The starting design was a 94-residue minibinder that lay against its target, a bacterial toxin, with two helices. All structures and binding effects described here were computed, and none was measured.

Target sequence: MEIGPTALKRKWTRDDILHALEHRHIDYGIEDDDPPRTWVFGFARDLTLLELLILHDTPGGRVIHCMKARPKELEKALRARGRR

Starting binder sequence: SNPAAADLSRRERRRIRRGLERMLAALERALRRLERDPNYVDHVAGNPGTVDTILVVLDRTSLQTPAVRRVRRRARRLKRRLKRGIRRARRRLA

This is the structural model for those sequences.
Amino acid sequence: MEIGPTALKRKWTRDDILHALEHRHIDYGIEDDDPPRTWVFGFARDLTLLELLILHDTPGGRVIHCMKARPKELEKALRARGRR
Amino acid sequence: SNPAAADLSRRERRRIRRGLERMLAALERALRRLERDPNYVDHVAGNPGTVDTILVVLDRTSLQTPAVRRVRRRARRLKRRLKRGIRRARRRLA
Repeated sequence: MEIGPTALKRKWTRDDILHALEHRHIDYGIEDDDPPRTWVFGFARDLTLLELLILHDTPGGRVIHCMKARPKELEKALRARGRR
Repeated sequence: SNPAAADLSRRERRRIRRGLERMLAALERALRRLERDPNYVDHVAGNPGTVDTILVVLDRTSLQTPAVRRVRRRARRLKRRLKRGIRRARRRLA
């Protein structure tokens, strides 16, 4: 998993992003986009809930966005599919 | 844009509520760890903000039922306990 510079422009470090990917609560794919994308909602090391966006333009994907989860985006993800 | 609670199906509302409950459970486990070990405080500093996000989603997506009121009360209680626990831990480590 690559972490792009646009995901690191706020206070969240690579370790926070990796923690959120490991402790993800929800992931939600956007299959119709080219390239495809995945929203991930997971916990930073301080348990702030983060929203991440993974762009699948490489085999392992790239995290291109990271910020504190916005309620409207969390709502969309929970509506579509909860964590199994 | 975001649907109002009246635009969500019963199944969708239940799915959202259950997802929020799973998040609350994780935050409650973290509080219990903080209570045992004050050095855990930096690992829970974001929890009150996460509870706020949960409450906003709950208010946007739920009809007023006994189940929803219980989840709201649980979340509000958790936020109070987290804030107290974080303050206590920081004083003990200062």

The binder's first helix covered a largely hydrophobic strip of the target. Binder Ile16 and Leu20 rested on target Leu78, Met23 on His25, Leu49 and Leu74, and Leu27 on Phe43 and Leu47. At one end of the strip, target Arg79 met binder Leu8, Glu12, Arg15 and Ile16. In the second helix, Gly46 and Thr50 hydrogen-bonded to the target backbone at Asp46, Leu47 and Leu49. Further along, binder Thr53, Val56, Val57, Arg60 and Thr61 faced the target helix that carries Pro71 and Glu75.

## Ile16 to Phe

The first mutant changed binder isoleucine 16 to phenylalanine and ranked far worse than the starting design. Ile16 had nestled against target Leu78 and Arg79. The mutant could not be placed reliably on the target, so its contacts were unknown, but the ring was probably too bulky for a space that suited a smaller, branched side chain.

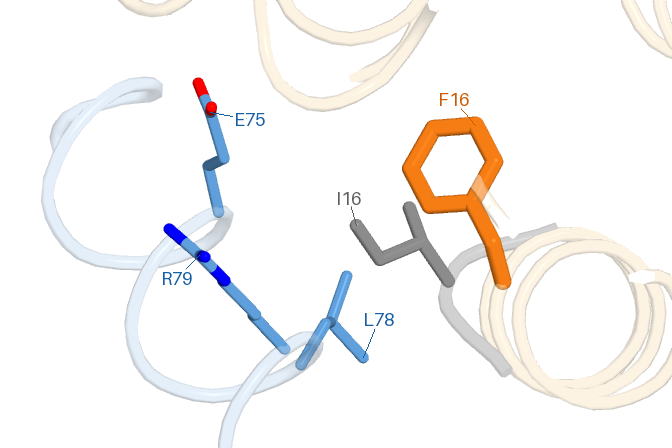
Isoleucine 16 to phenylalanine, laid onto the earlier pose, with the old side chain gray, the new one orange, and target Glu75, Leu78 and Arg79 blue. Here and below, any dashes link polar atoms that lie close in one sampled model; the discussion ignores those that don't recur across predictions.

## Arg15 to Phe

Changing binder arginine 15 to phenylalanine gave a mutant that ranked better. Arg15 had hydrogen-bonded to the backbone of target Arg79, whereas Phe15 lay across target Leu78, Arg81 and Gly82. Glycine leaves a flat patch on a helix, and covering it with a ring likely outweighed the loss of both that bond and binder Leu20's contact with Leu78. This mutant became the incumbent, the design on which further replacements were made.

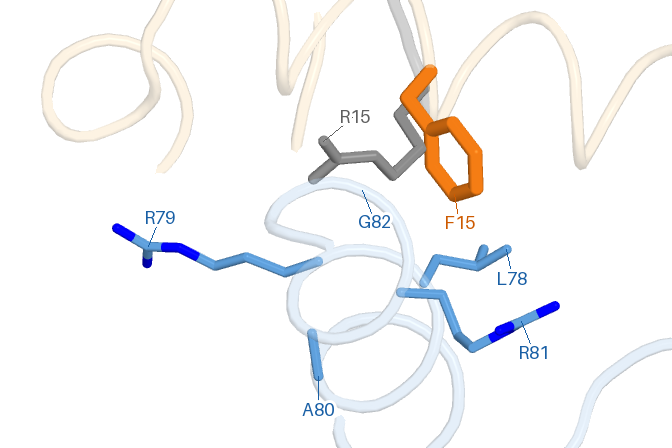
Arginine 15 to phenylalanine, beside target Leu78, Arg79, Arg81 and Gly82.

## Gly46 to Asp

The replacement of binder glycine 46 to aspartate ranked worse than the incumbent. The backbone hydrogen bond to target Asp46 gave way to a salt bridge with target Lys68, and binder Asn47 and Thr50 lost their contacts with target Leu47. A carboxylate so near the target's own aspartate may have unsettled this stretch by more than the new charge pair repaid.

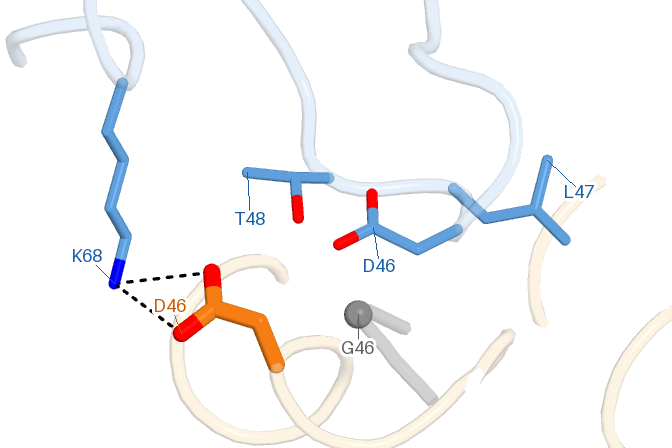
Glycine 46 to aspartate, with target Asp46, Leu47, Thr48 and Lys68.

## Arg60 to Lys

Switching binder arginine 60 to lysine left the ranking about the same. Arg60 had formed a salt bridge with target Glu75 while lying against the similarly charged Lys72. Lys60 held no lasting contact with the target, so an attraction and a repulsion may have disappeared together, or the position may simply have contributed little.

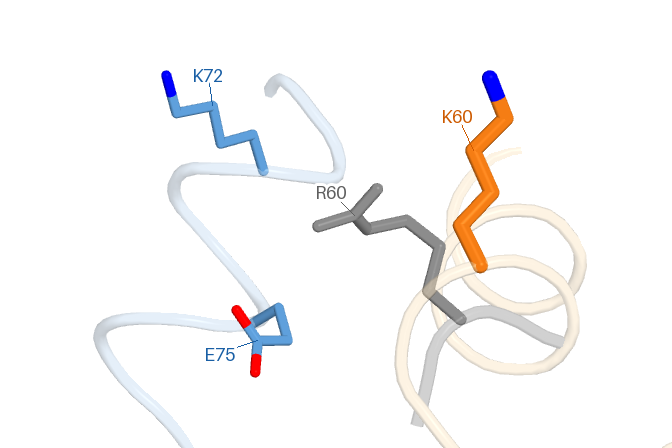
Arginine 60 to lysine, near target Lys72 and Glu75.

## Asp42 to Phe

With binder aspartate 42 changed to phenylalanine, the design ranked far worse. Both residues only grazed target Arg45 and Asp46, so the contacts did not explain the drop. The aspartate might have mattered through longer-range electrostatics or through the binder's own fold.

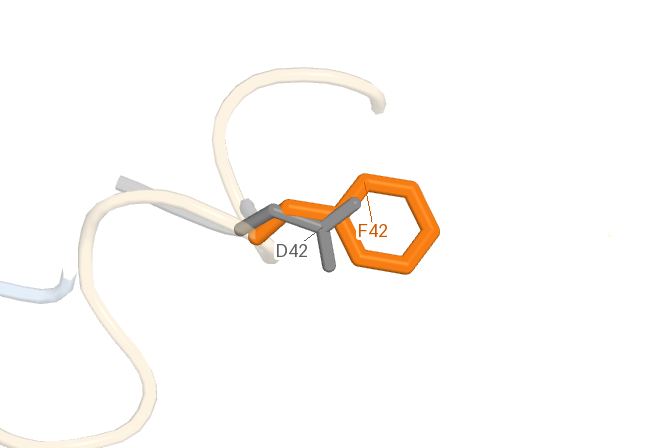
Aspartate 42 to phenylalanine, with no target residue close enough to be drawn.

## Val44 to Ser

The mutant taking binder valine 44 to serine ranked level with the incumbent. Val44 had brushed target Asp46 and Leu47, and the smaller, polar serine brushed only Asp46. Binder Leu20 and Met23 picked up packing on target Leu78 and Leu74, respectively, without evident benefit, and valine stayed.

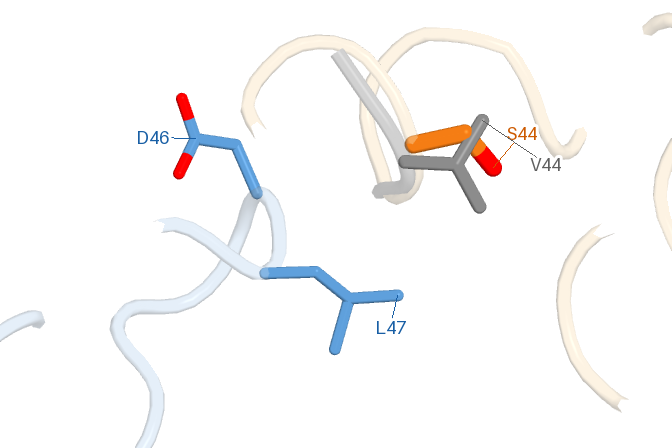
Valine 44 to serine, alongside target Asp46 and Leu47.

## Gly19 to Val

Binder glycine 19 was changed to valine, and the mutant ranked far better. Gly19 had offered a backbone hydrogen bond to target His25, while Val19 pressed against target Leu78, probably filling a hydrophobic gap left by the absent side chain. Elsewhere, binder Arg11 and Arg22 gained hydrogen bonds to the target backbone at Arg84 and His25, and Leu27 met target Phe43, although Val57 and Thr61 left target Glu75. The new incumbent carried Phe15 and Val19.

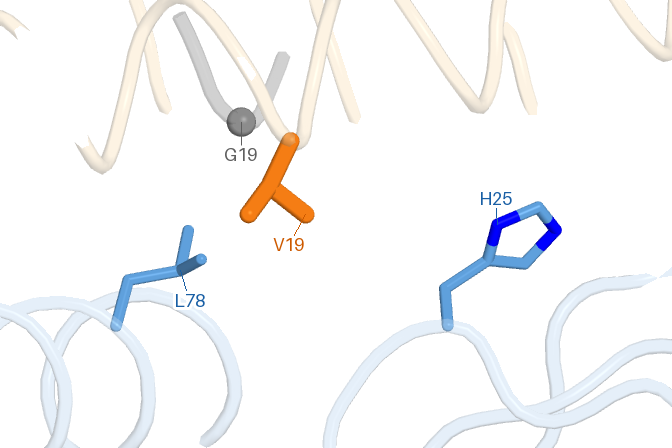
Glycine 19 to valine, with target His25 and Leu78.

## Arg22 to His

Changing binder arginine 22 to histidine made no clear difference to the ranking. The long arginine had reached the backbone of target His25 with a hydrogen bond, whereas the shorter histidine only skimmed that residue. The bond therefore appeared dispensable, though the incumbent kept Arg22.

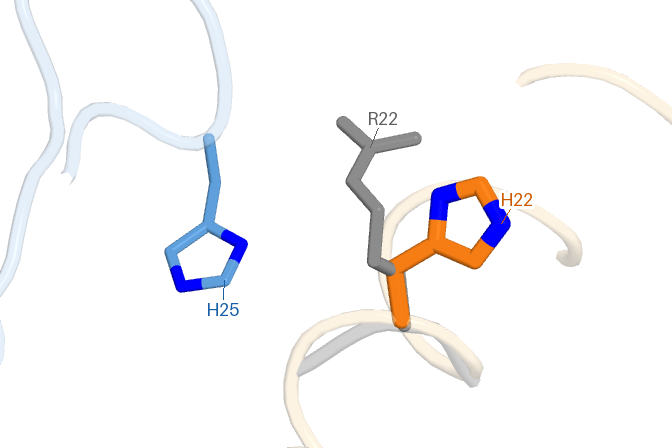
Arginine 22 to histidine, next to target His25.

## Asp7 to Trp

The replacement of binder aspartate 7 to tryptophan ranked about the same as the incumbent. Asp7 sat in the loop before the first helix, just within reach of target Arg79, and Trp7 found no stable partner. A large hydrophobic side chain presumably added little without a surface to settle on.

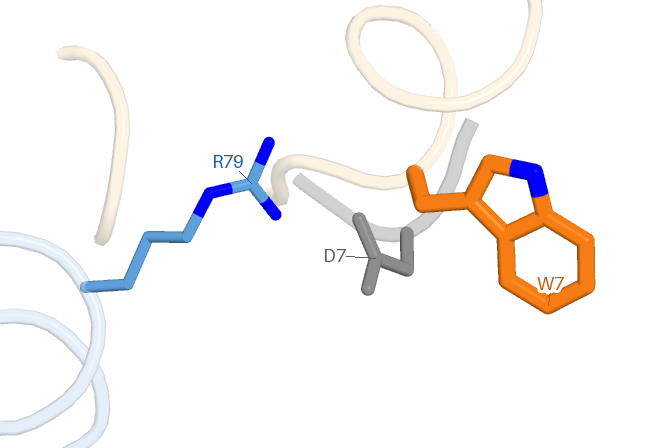
Aspartate 7 to tryptophan, shown with target Arg79.

## Arg60 to Asp

A charge reversal, binder arginine 60 to aspartate, ranked on a par with the incumbent. Arg60 had touched target Lys72 and paired with Glu75. Asp60 lay against the like-charged Glu75 but formed a salt bridge with target Arg79. Packing also shifted, with target Leu78 losing binder Phe15 and gaining Leu20. Because the target offered both charges here, either sign could apparently find a partner.

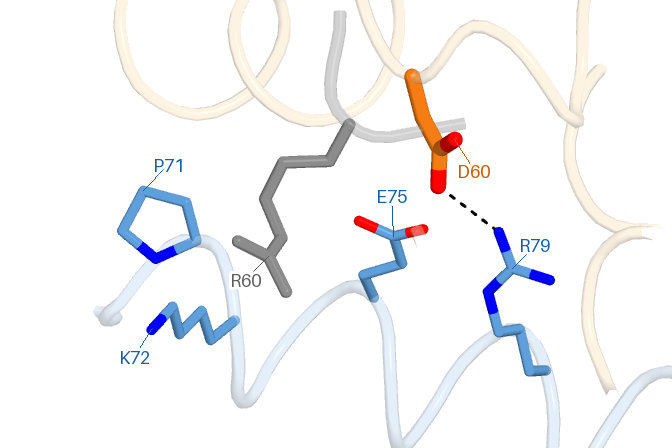
Arginine 60 to aspartate, among target Pro71, Lys72, Glu75 and Arg79.

## Val19 to Ile

Lengthening binder valine 19 to isoleucine produced a mutant that ranked neither better nor worse. Both branched side chains rested on target Leu78, and no other contact changed. Valine seemed sufficient to cover this spot, with the extra carbon tolerated, and it remained in the incumbent.

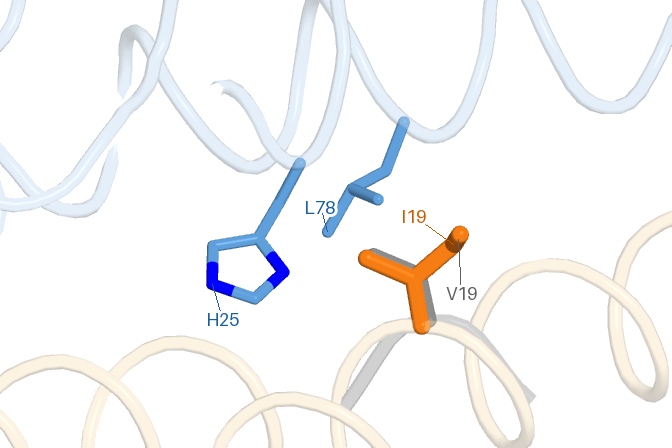
Valine 19 to isoleucine, beside target His25 and Leu78.

## His43 to Gly

When binder histidine 43 was changed to glycine, the ranking hardly moved. Either residue made only glancing contact with target Arg45, Asp46 and Leu47, suggesting that the imidazole ring did little at the interface. Binder Arg11 lost its hydrogen bond to the backbone of target Arg84 at no apparent cost.

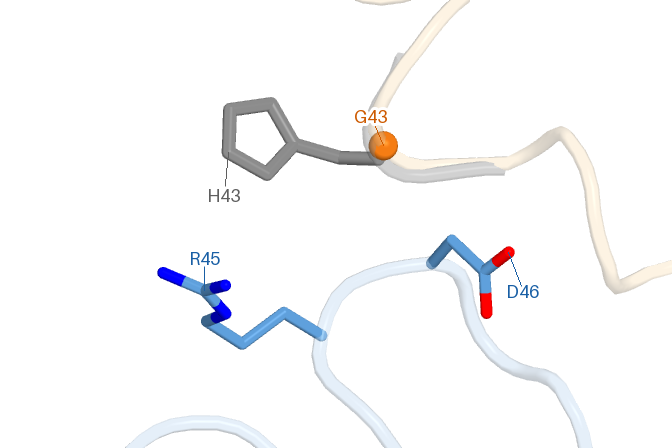
Histidine 43 to glycine, near target Arg45 and Asp46.

## Glu12 to Lys

The mutant changing binder glutamate 12 to lysine ranked worse. In the incumbent, Glu12 lay against target Gly82 and Arg83 and formed a salt bridge with the latter. Lys12 kept the packing but put a positive charge beside Arg83, and binder Leu8 came away from target Arg79. Turning attraction into repulsion at this arginine-rich end of the target helix was the likely cause.

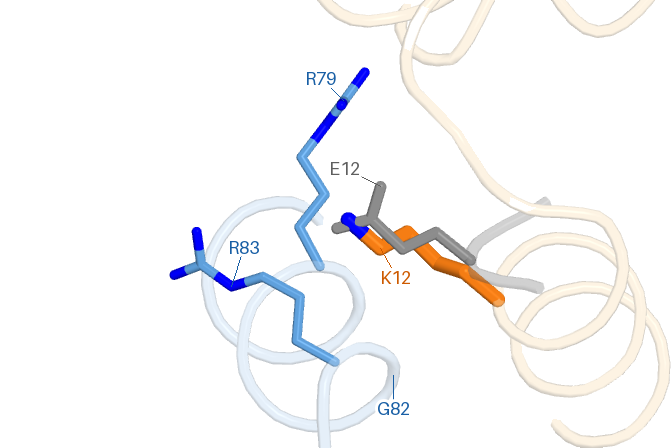
Glutamate 12 to lysine, with target Arg79, Gly82 and Arg83.

## Gly46 to Phe

Taking binder glycine 46 to phenylalanine gave much the same rank as the incumbent. The backbone hydrogen bond to target Asp46 disappeared, and the ring made no persistent contact. Among the changes elsewhere, binder Ile16, Met23 and Ala26 gained packing, while Glu12 lost its salt bridge and Phe15 left target Leu78. Since this mutant also lacked the backbone bond, that loss alone seemed unlikely to explain the earlier aspartate result.

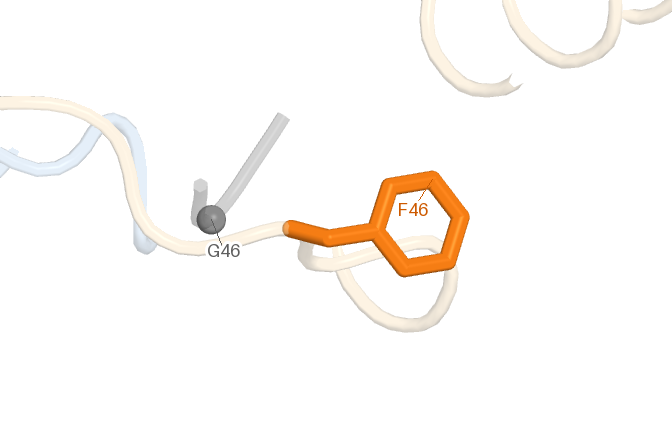
Glycine 46 to phenylalanine, with the old binder laid onto the new pose and no target residue near enough to draw.

## Gly46 to Arg

The replacement of binder glycine 46 to arginine ranked roughly even with the incumbent. Arg46 traded the backbone bond for a salt bridge with target Asp46, but also approached the positive target Lys11. Binder Thr50 lost its hold on target Leu49, while Ala26 reached target Phe43. Of the replacements at position 46, only aspartate had ranked worse, albeit on an earlier incumbent, which pointed to negative charge more than size.

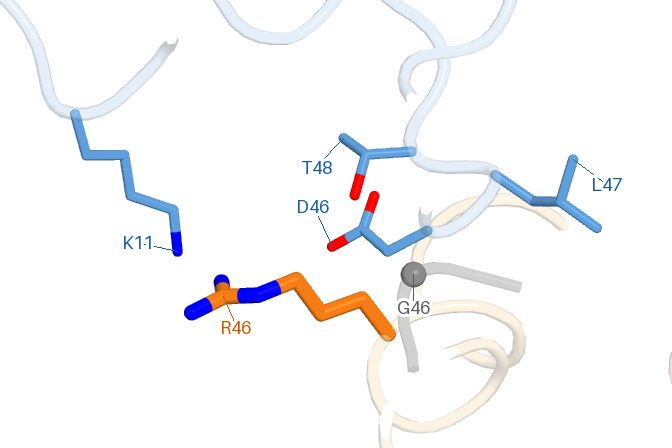
Glycine 46 to arginine, with target Lys11, Asp46, Leu47 and Thr48.

## Asn47 to Ala

Shortening binder asparagine 47 to alanine yielded a design that ranked better. Asn47 had leaned on target Leu47, whereas Ala47 only brushed it and Asp46, and binder Thr61 regained contact with target Glu75. These contacts did not fully explain the gain. Alanine favors helices more than asparagine does, and removing a polar amide from beside a leucine may also have helped. Ala47 joined Phe15 and Val19 in the incumbent.

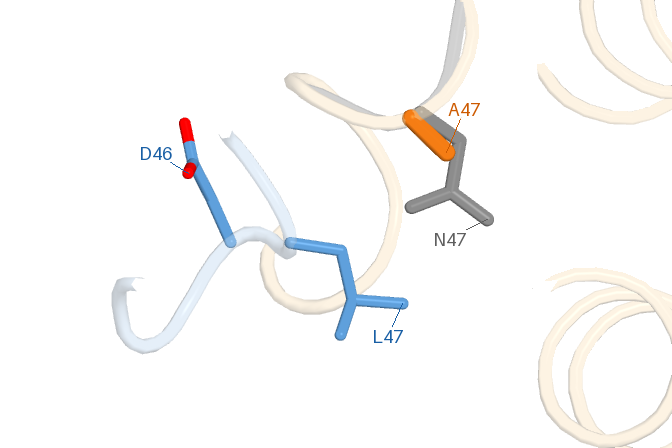
Asparagine 47 to alanine, next to target Asp46 and Leu47.

## Arg60 to Trp

With binder arginine 60 changed to tryptophan, the ranking was essentially unchanged. Trp60 gave up the salt bridge with target Glu75, kept the packing against Lys72 and Glu75, and extended it to Pro71. Lysine, aspartate and tryptophan had all ranked about level with arginine, suggesting that no particular chemistry was needed here. Arg60 was retained.

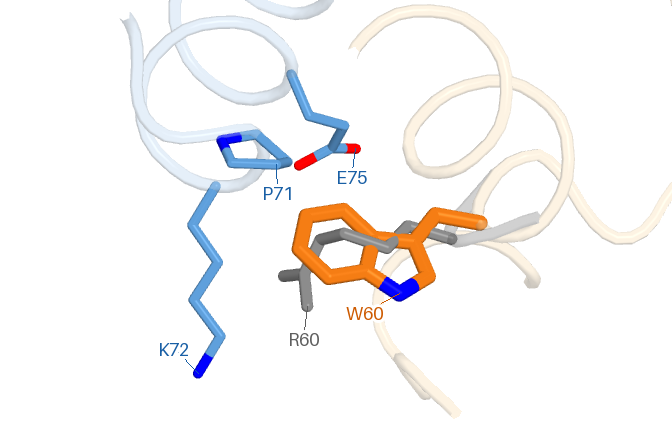
Arginine 60 to tryptophan, beside target Pro71, Lys72 and Glu75.

## The resulting design and the target's preferences

The best design overall combined arginine 15 to phenylalanine, glycine 19 to valine and asparagine 47 to alanine. It ranked far better than the starting design, and its interface was predicted with confidence.

Final binder sequence: SNPAAADLSRRERRFIRRVLERMLAALERALRRLERDPNYVDHVAGAPGTVDTILVVLDRTSLQTPAVRRVRRRARRLKRRLKRGIRRARRRLA

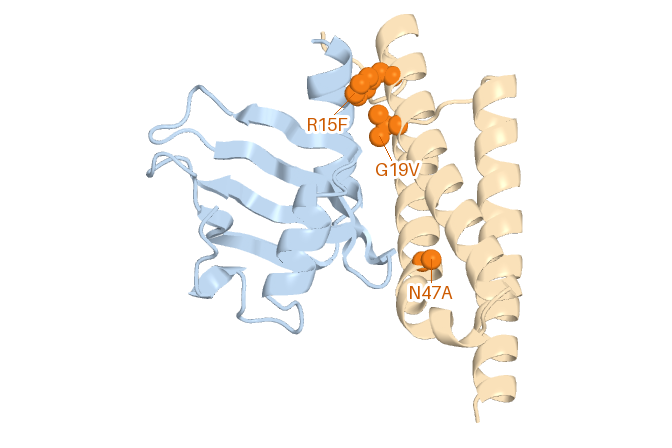
The whole final complex, with the target pale blue, the binder pale orange and the side chains that differ from the start as orange spheres.

The predictions favored, above all, a well-fitted hydrophobic cluster around target Leu78. On the binder this meant an aromatic ring at position 15, isoleucine rather than phenylalanine at 16, and valine or isoleucine rather than glycine at 19. Beside that cluster, they preferred glutamate at 12, facing target Arg83.

Binder Met23 and Leu27 covered the target's strands, Thr50 bonded to their backbone, and Thr53, Val56 and Val57 gathered around target Pro71. These positions were never varied, so their importance could only be inferred from their contacts. At binder position 47, a small, helix-friendly alanine was preferred to asparagine.

The replacements to avoid, according to the predictions, were phenylalanine at binder position 16 or 42, lysine at 12 and aspartate at 46. Positions 7, 22, 43, 44 and 60 tolerated what was tried without improving. New salt bridges at the margins brought no gain in predicted binding, while the largest gain came from adding a compact nonpolar side chain against target Leu78.